# Shaping a minibinder for a PqqD family protein

The target is an HPr-rel-A system PqqD family protein from unclassified Methylococcaceae.

Target sequence: MQYRTNGLATSVFWDRECVIYHHESGNTHLIADVPENLLQCCLSLIPYSEDDLLKLMQQFSEPSEQDFSAYINQLLAMLINKDLIEQLN

Starting binder: SRERVLERVREVLDLFFAGRVDPDPREVQSPEEDRRVRQVLSMVLRLRGLSGPGPSLSFPSRAAFQEAVEEAARVFFSQ

Predicted structure:
């Protein structure tokens, strides 16, 4: 399963706090406690998979594969729900 | 300083909302101001009773978000 940003959002980070503006809807989202590298990848125009995100998390965190997978799935679901990314398959 | 933090947040968001130009808040050269901004943004969530990993808020307009940030800053700097 691959994902990609739909290109409708601009983001700004203050370490672990992210503000995202959705240009089409005008909505502003405040997302807390998210690693910047992870969310920047999620909002990239380059397609990625859940496994790509899992590998990225493992590079910067203590490994806990099931905790990372659940977190990543929740993050992706939230981003899809806010119309910030799309599923490619 | 509260006023400086509010100015920084407004400045970044003005570029971000008004122009849709490539905003780069990491050009911030004051780590102390950046830390205070983060604390104020965290306060926005706390005032609404949000806890746990990865909470998010959505605001229907820029003005609504800016009001929430101003409220949070008042509370944060009054303590």
């Amino acid at each position: 399963m691959q994902y990609r940003t739909n290109g409708l959002a601009t983001s700004v980070f203050w370490d672990r706090e992210c503000v995202i503006y959705h240009h089409e809807s005008g909505n502003t989202h405040l997302i807390a406690d998210v690693p910047e590298n992870l969310l920047q990848c999620c909002l990239s125009l380059i397609p990625y998979s859940e496994d790509d995100l899992l590998k990225l998390m493992q590079q910067f965190s203590e490994p806990s594969e099931q905790d990372f997978s659940a977190y990543i799935n929740q993050l992706l679901a939230m981003l899809i729900n806010k119309d910030l990314i799309e599923q490619l398959n | 300083s509260r006023e400086r933090v509010l100015e920084r947040v407004r400045e970044v968001l003005d570029l971000f909302f008004a122009g849709r130009v490539d905003p780069d808040p990491r050009e911030v050269q004051s780590p102390e101001e950046d830390r205070r901004v983060r604390q104020v943004l965290s306060m926005v969530l706390r005032l609404r009773g949000l806890s746990g990993p990865g909470p998010s808020l959505s605001f229907p307009s820029r003005a609504a978000f800016q009001e929430a940030v101003e409220e949070a800053a008042r509370v944060f700097f009054s303590q």

No experiment stands behind these structures and binding outcomes; all are predictions.

## R20Y

Should we worry that R20Y might wreck binding? No, predicted binding stays about the same. Neither design docks reliably, so there are no trustworthy contacts to compare at this binder loop position. The starting design remains the current lead.

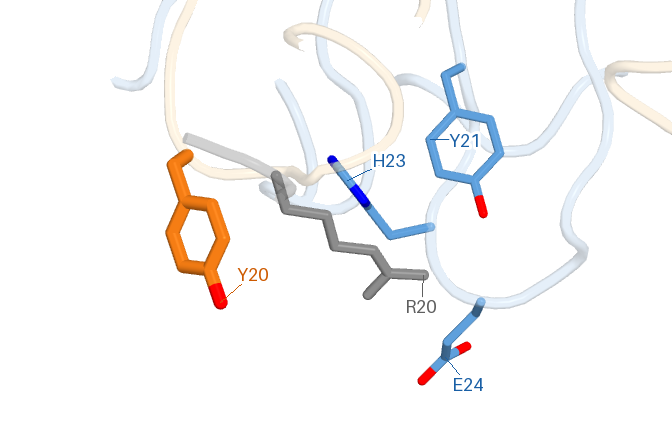
R20Y with target Y21, H23 and E24, showing the old side chain in gray, the new in orange and target residues in blue. Throughout, dashed lines are the polar contacts of just the one model drawn; a bond that most other predictions lack is treated as absent in the text.

## F59M

How does F59M affect recognition of the target? Recognition is predicted to suffer, so F59 stays. A flexible side chain replaces an aromatic ring on the binder's strand, but with both placements uncertain, contacts cannot tell us why that hurts.

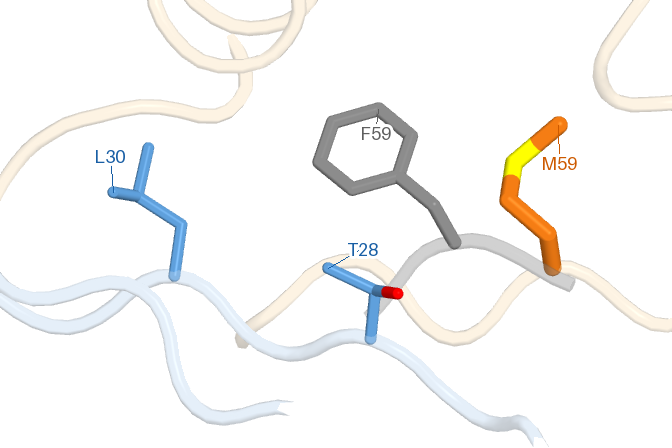
F59M with target T28 and L30.

## D34V

Will D34V let the binder engage more strongly? Yes, stronger binding is predicted, and this design becomes the current lead. The binder now takes up a well-defined position, with V34 on its second helix resting against target W14. Valine probably suits that broad aromatic face better than aspartate, whose charge is costly to take out of water.

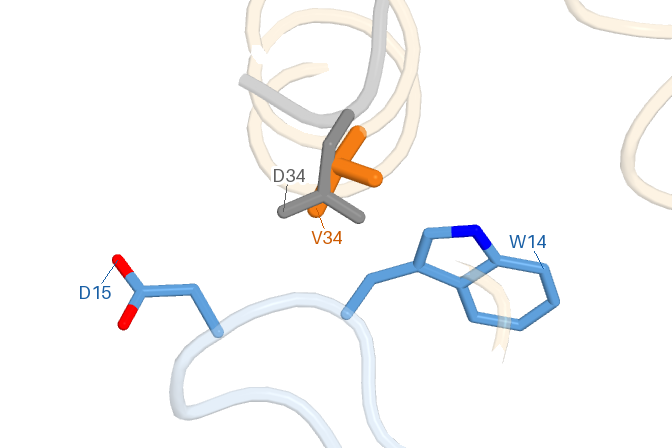
D34V with target W14 and D15.

## L57Q

Is L57Q worth making? No, predicted binding falls sharply, and we keep leucine. Binder L57 forms a backbone hydrogen bond with target L30, whereas the Q57 design has no dependable placement. Glutamine has the same backbone groups, so the likely loss is a nonpolar side chain that helps seat the strand.

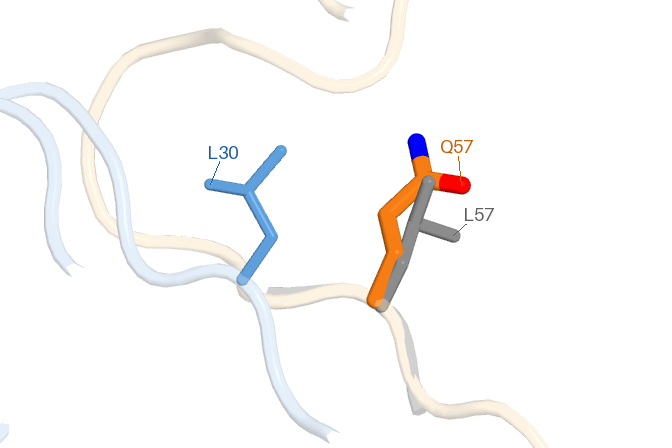
L57Q with target L30.

## D22L and S61Q

Is there reason to fear D22L together with S61Q? Yes, binding is predicted to worsen greatly, and neither is kept. In the current lead, binder D22 hydrogen-bonds to the backbone of target S11, while binder S61, in another loop, grazes target G26 and T28. Reliable docking disappears with the pair, and we cannot separate their effects.

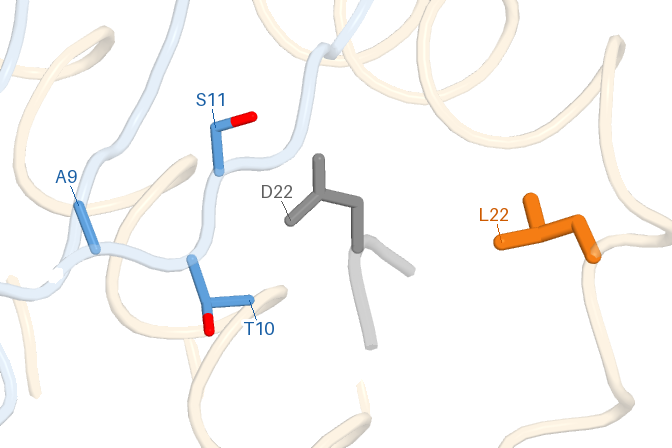
D22L, laid onto the earlier design's pose, with target A9, T10 and S11.

## F16L and F59K

What do F16L and F59K do to recognition? Modelled recognition suffers badly, so the current lead stands. Binder F16, on the first helix, lies against target T10, S11, V12 and Y21, and binder F59 meets target T28 through both packing and a backbone hydrogen bond. With both rings replaced, no convincing complex emerges. Either substitution could be responsible.

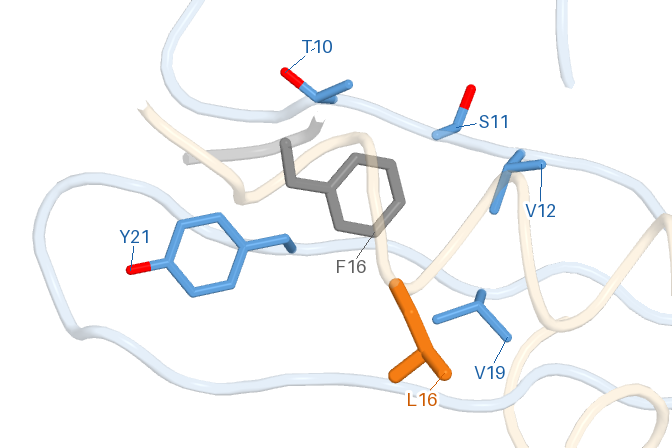
F16L, laid onto the earlier design's pose, with target T10, S11, V12, V19 and Y21.

## V34E

Does V34E give the binder a firmer hold? No, a far weaker one is predicted, and V34 stays. Valine's packing against target W14 gives way to an uncertain placement. Both aspartate and glutamate have now fared worse than valine, suggesting that this spot prefers a nonpolar side chain to a negative charge.

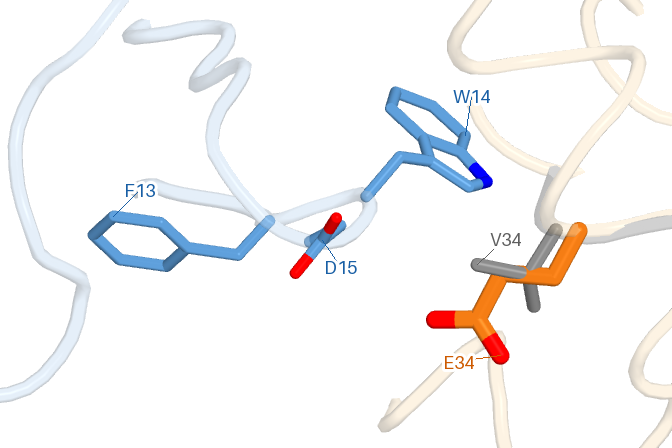
V34E with target F13, W14 and D15.

## R20L

Would R20L pay off? Probably not; predicted binding falls, and we keep arginine. Binder R20 only brushes target G7, T10 and H23, and leucine finds no lasting partner. Elsewhere, binder L13 gains packing against target W14, while binder D22 loses its bond to the backbone of target S11. Perhaps leucine unsettles the loop.

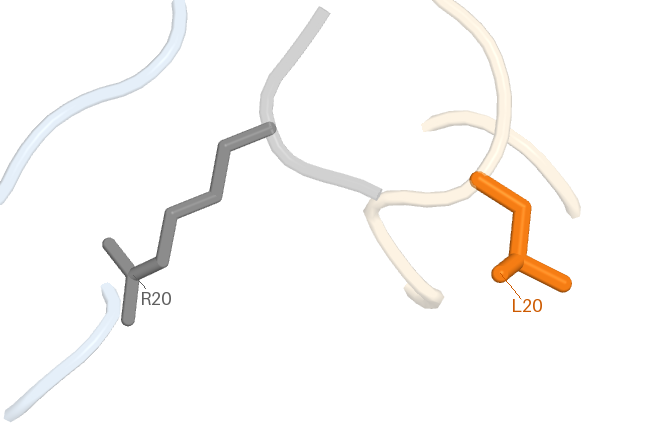
R20L, with the old binder laid onto the new pose and no target residue close enough to draw.

## P55A

Should we be concerned that P55A could spoil binding? No, it is predicted to enhance it, and the design becomes the current lead. Alanine gives up proline's packing against target A32 but retains the backbone hydrogen bond, and binder G54 now bonds to the backbone of A32 too. A less constrained loop may fit this strand better, outweighing a lost hydrogen bond between binder S42 and target E17.

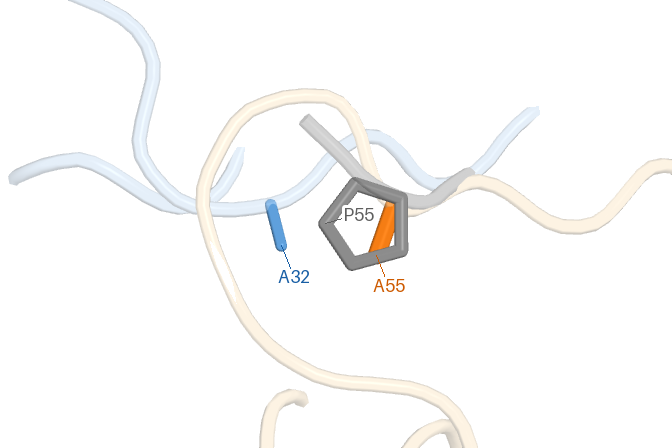
P55A with target A32.

## R20Q

How does recognition respond to R20Q? It looks essentially the same in the prediction, so the current lead is unchanged. Binder R20 just skims target T10, and glutamine makes no consistent contact. This loop position seems to contribute little directly, although it tolerates glutamine where leucine carries a cost.

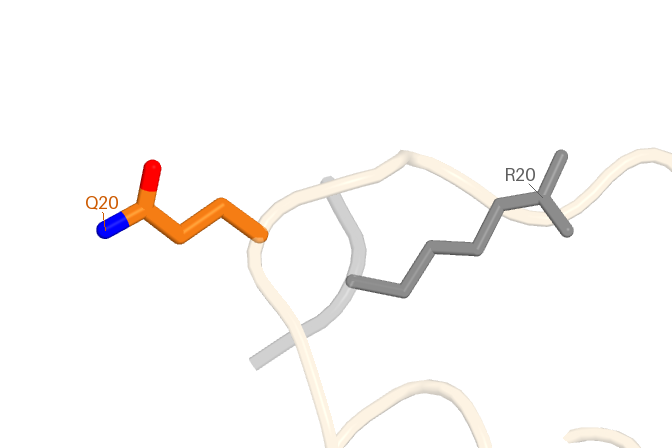
R20Q, with no target residue close enough to draw.

## D22P

Can D22P make the binder engage more tightly? Yes, predicted binding improves, giving us a new current lead. Aspartate's hydrogen bonding to target S11 is traded for proline packing against target V12. Binder V21 and L41 gain contact with target T10 and V19, respectively.

There are costs: binder F16 and F59 lose packing on target S11 and T28, and binder D24 approaches the similarly charged target E36. Proline may compensate by stiffening the loop in a useful shape, something the earlier leucine cannot do.

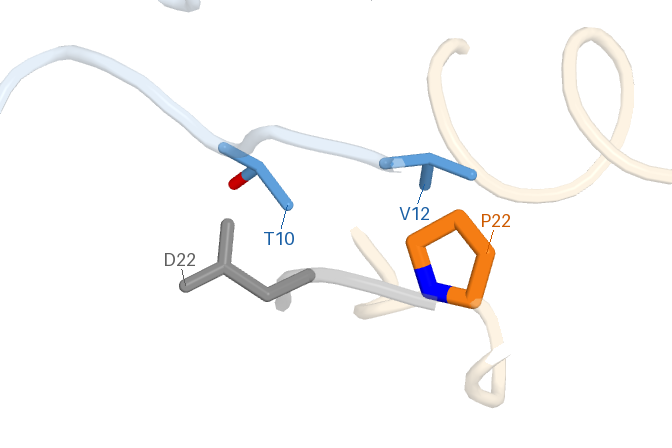
D22P, with the old binder laid onto the new pose, alongside target T10 and V12.

## L41Y

Is L41Y a worthwhile substitution? Probably not; binding is expected to fall, so leucine stays. From the second helix, either side chain reaches target W14, E17, V19 and L30. The bulkier tyrosine may shift the surrounding fit: binder V21 leaves target T10, and binder S42 loses its hydrogen bond to target E17, which is present again in the current lead. New packing of binder F16 on target I20 and binder F59 on target T28 apparently does not compensate.

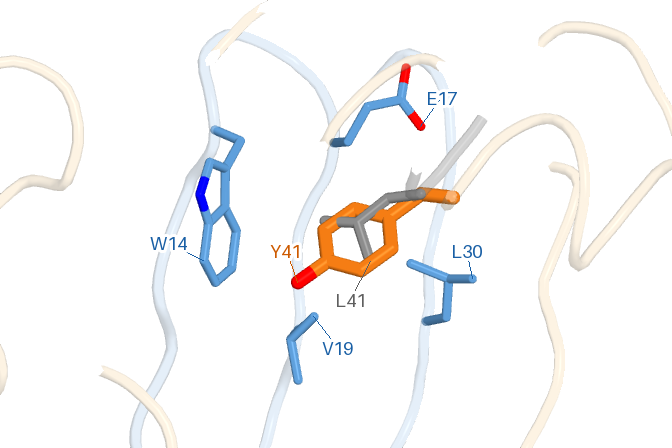
L41Y with target W14, E17, V19 and L30.

## L41K and F65Y

Need we worry about combining L41K and F65Y? Yes, predicted binding drops steeply, and both are set aside. Binder L41 occupies the largely nonpolar patch we just met, while F65, on the third helix, rests on target V19 and T28. The new design finds no reliable placement. Burying lysine's charge is a plausible cause, but tyrosine's added hydroxyl could also contribute.

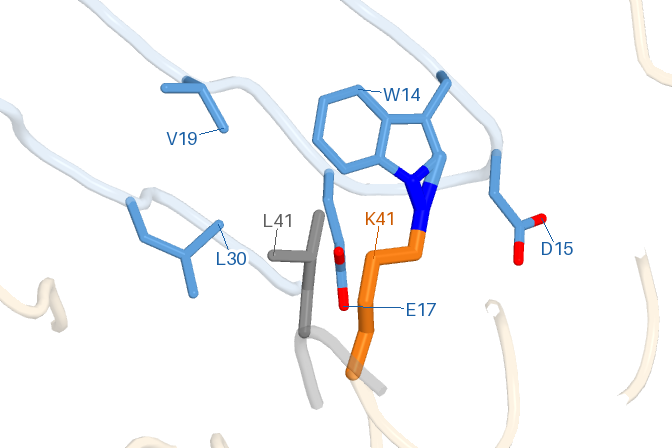
L41K with target W14, D15, E17, V19 and L30.

## F59M on the current lead

What effect does F59M have on recognition now? Predicted recognition suffers greatly, and F59 is retained. The backbone hydrogen bond to target T28 survives, but binder P25, R38 and L41 lose packing against target F13, W14 and V19, respectively. Binder F16 and F65 gain contacts with target S11 and L30. The ring may help position the whole binder, since its local contacts do not explain so large a drop.

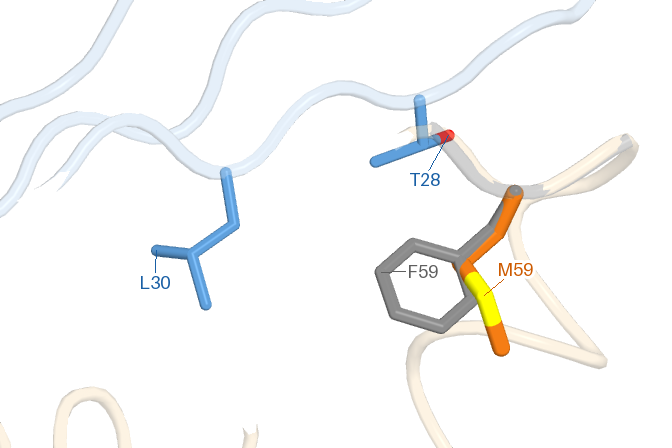
F59M with target T28 and L30.

## F17D and S56V

Are F17D and S56V worth making together? Probably, yes; a gain is predicted, and both enter the current lead. On the first helix, F17's packing against target Y21 dwindles to a glancing touch with aspartate. On the strand, V56 keeps serine's contacts with target I31 and M78 but loses its hydrogen bond to target K82. Binder L41 also leaves target V19, and binder G54 loses its bond to target A32.

Valine favors strands and suits nonpolar neighbors, which might explain the gain, but neither substitution is tested alone.

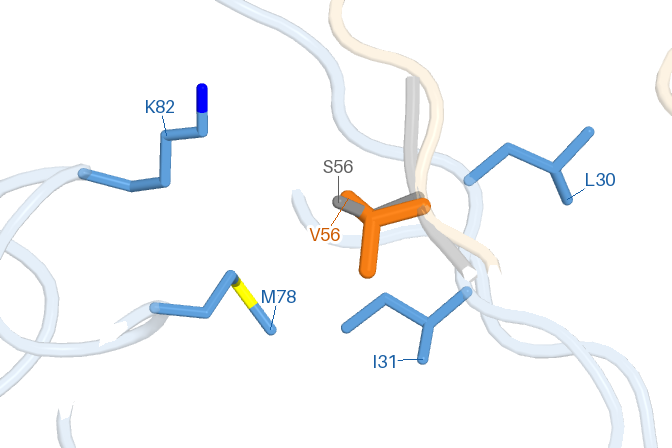
S56V with target L30, I31, M78 and K82.

## P25Y and R26Y

Will P25Y and R26Y strengthen engagement? No, it is predicted to be much weaker, and the pair is dropped. Binder P25 nestles against target V12, F13 and W14, and binder R26 forms a salt bridge with target E36. Afterward, Y25 has no stable contact, Y26 merely grazes target V12 and F13, and binder P22 leaves target V12. The loop appears to lose its fit, though we cannot apportion the blame.

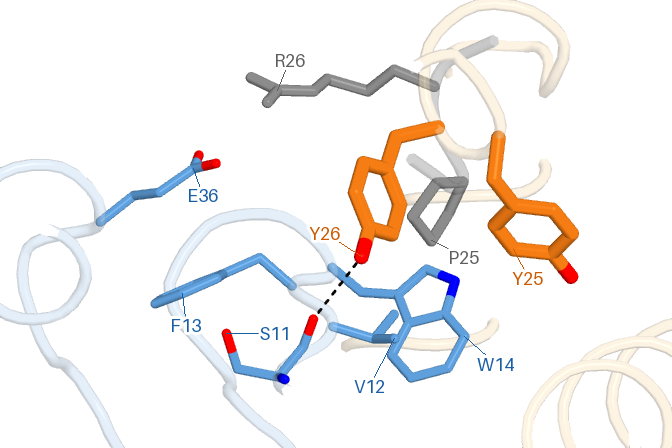
R26Y and P25Y with target S11, V12, F13, W14 and E36.

## F16L

Should F16L on its own worry us? No, it seems to leave predicted binding alone, and the current lead keeps F16. Leucine holds on to target T10 and Y21 but misses V12 and V19. Binder D17 gains a hydrogen bond to target Y21, while binder V21 and P25 lose packing on target T10 and F13. This tolerance casts suspicion on F59K in the earlier pair, although the surrounding sequence has since changed.

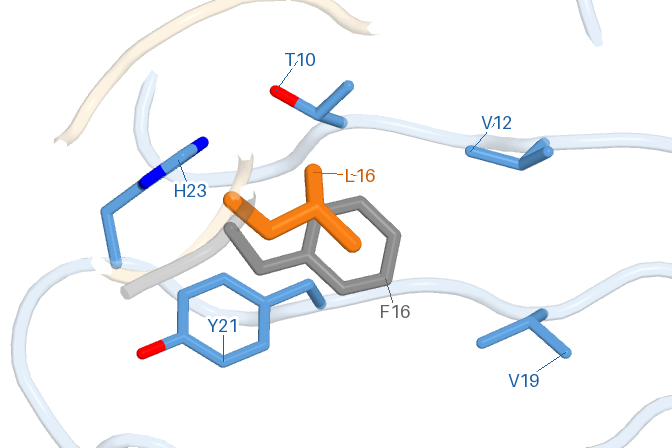
F16L with target T10, V12, V19, Y21 and H23.

## S42D

What does S42D mean for recognition? Computed recognition is essentially unchanged, so S42 stays. On the second helix, serine's hydrogen bond to target E17 is replaced by aspartate packing against that residue, bringing negative charges together. Binder P53 also loses contact with target Y71. We might expect a penalty, and the contacts do not explain its absence.

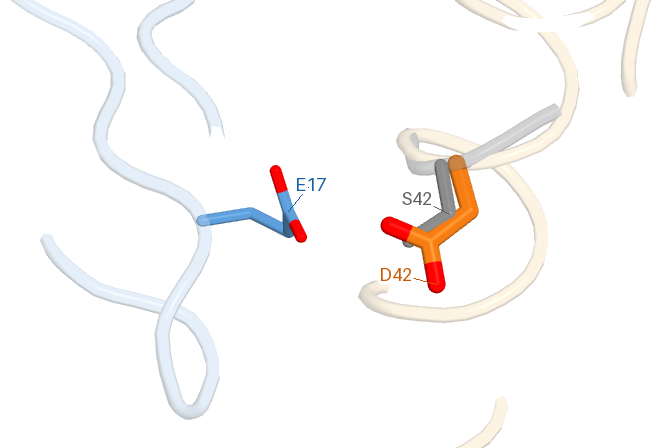
S42D with target E17.

## What the target wants from a binder

The best design carries D34V, P55A, D22P, F17D and S56V, and is predicted to bind far better than the start.

Final sequence: SRERVLERVREVLDLFDAGRVPPDPREVQSPEEVRRVRQVLSMVLRLRGLSGPGAVLSFPSRAAFQEAVEEAARVFFSQ

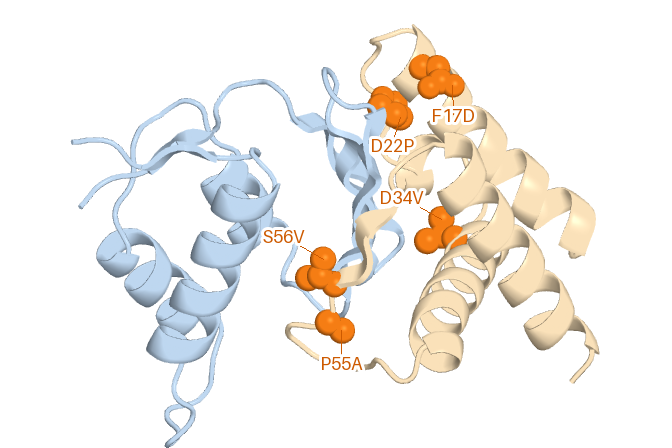
The final complex, with the target pale blue, the binder pale orange and side chains that differ from the start as orange spheres.

The predictions favor nonpolar side chains around target W14, supplied by binder V12, P25, V34, V37 and L41, with the clearest evidence for valine at 34. Binder L41, V44 and L45 cover target L30, and binder F65 meets target V19 and T28. Proline suits binder position 22, against target V12, while position 16 accepts phenylalanine or leucine. Binder R26 and R38 supply positive partners for target E36 and D15.

They also favor backbone pairing of binder A55, L57 and F59 with target A32, L30 and T28. Side chains still matter along this stretch: alanine is preferred to proline at 55, leucine to glutamine at 57 and phenylalanine to methionine at 59. Binder V56 faces target I31 and M78, though its benefit is seen only alongside F17D.

The predictions argue against acidic residues at binder position 34, tyrosine at 41 and leucine at 20. They also disfavor D22L with S61Q, F16L with F59K, L41K with F65Y, and P25Y with R26Y, each judged as a pair.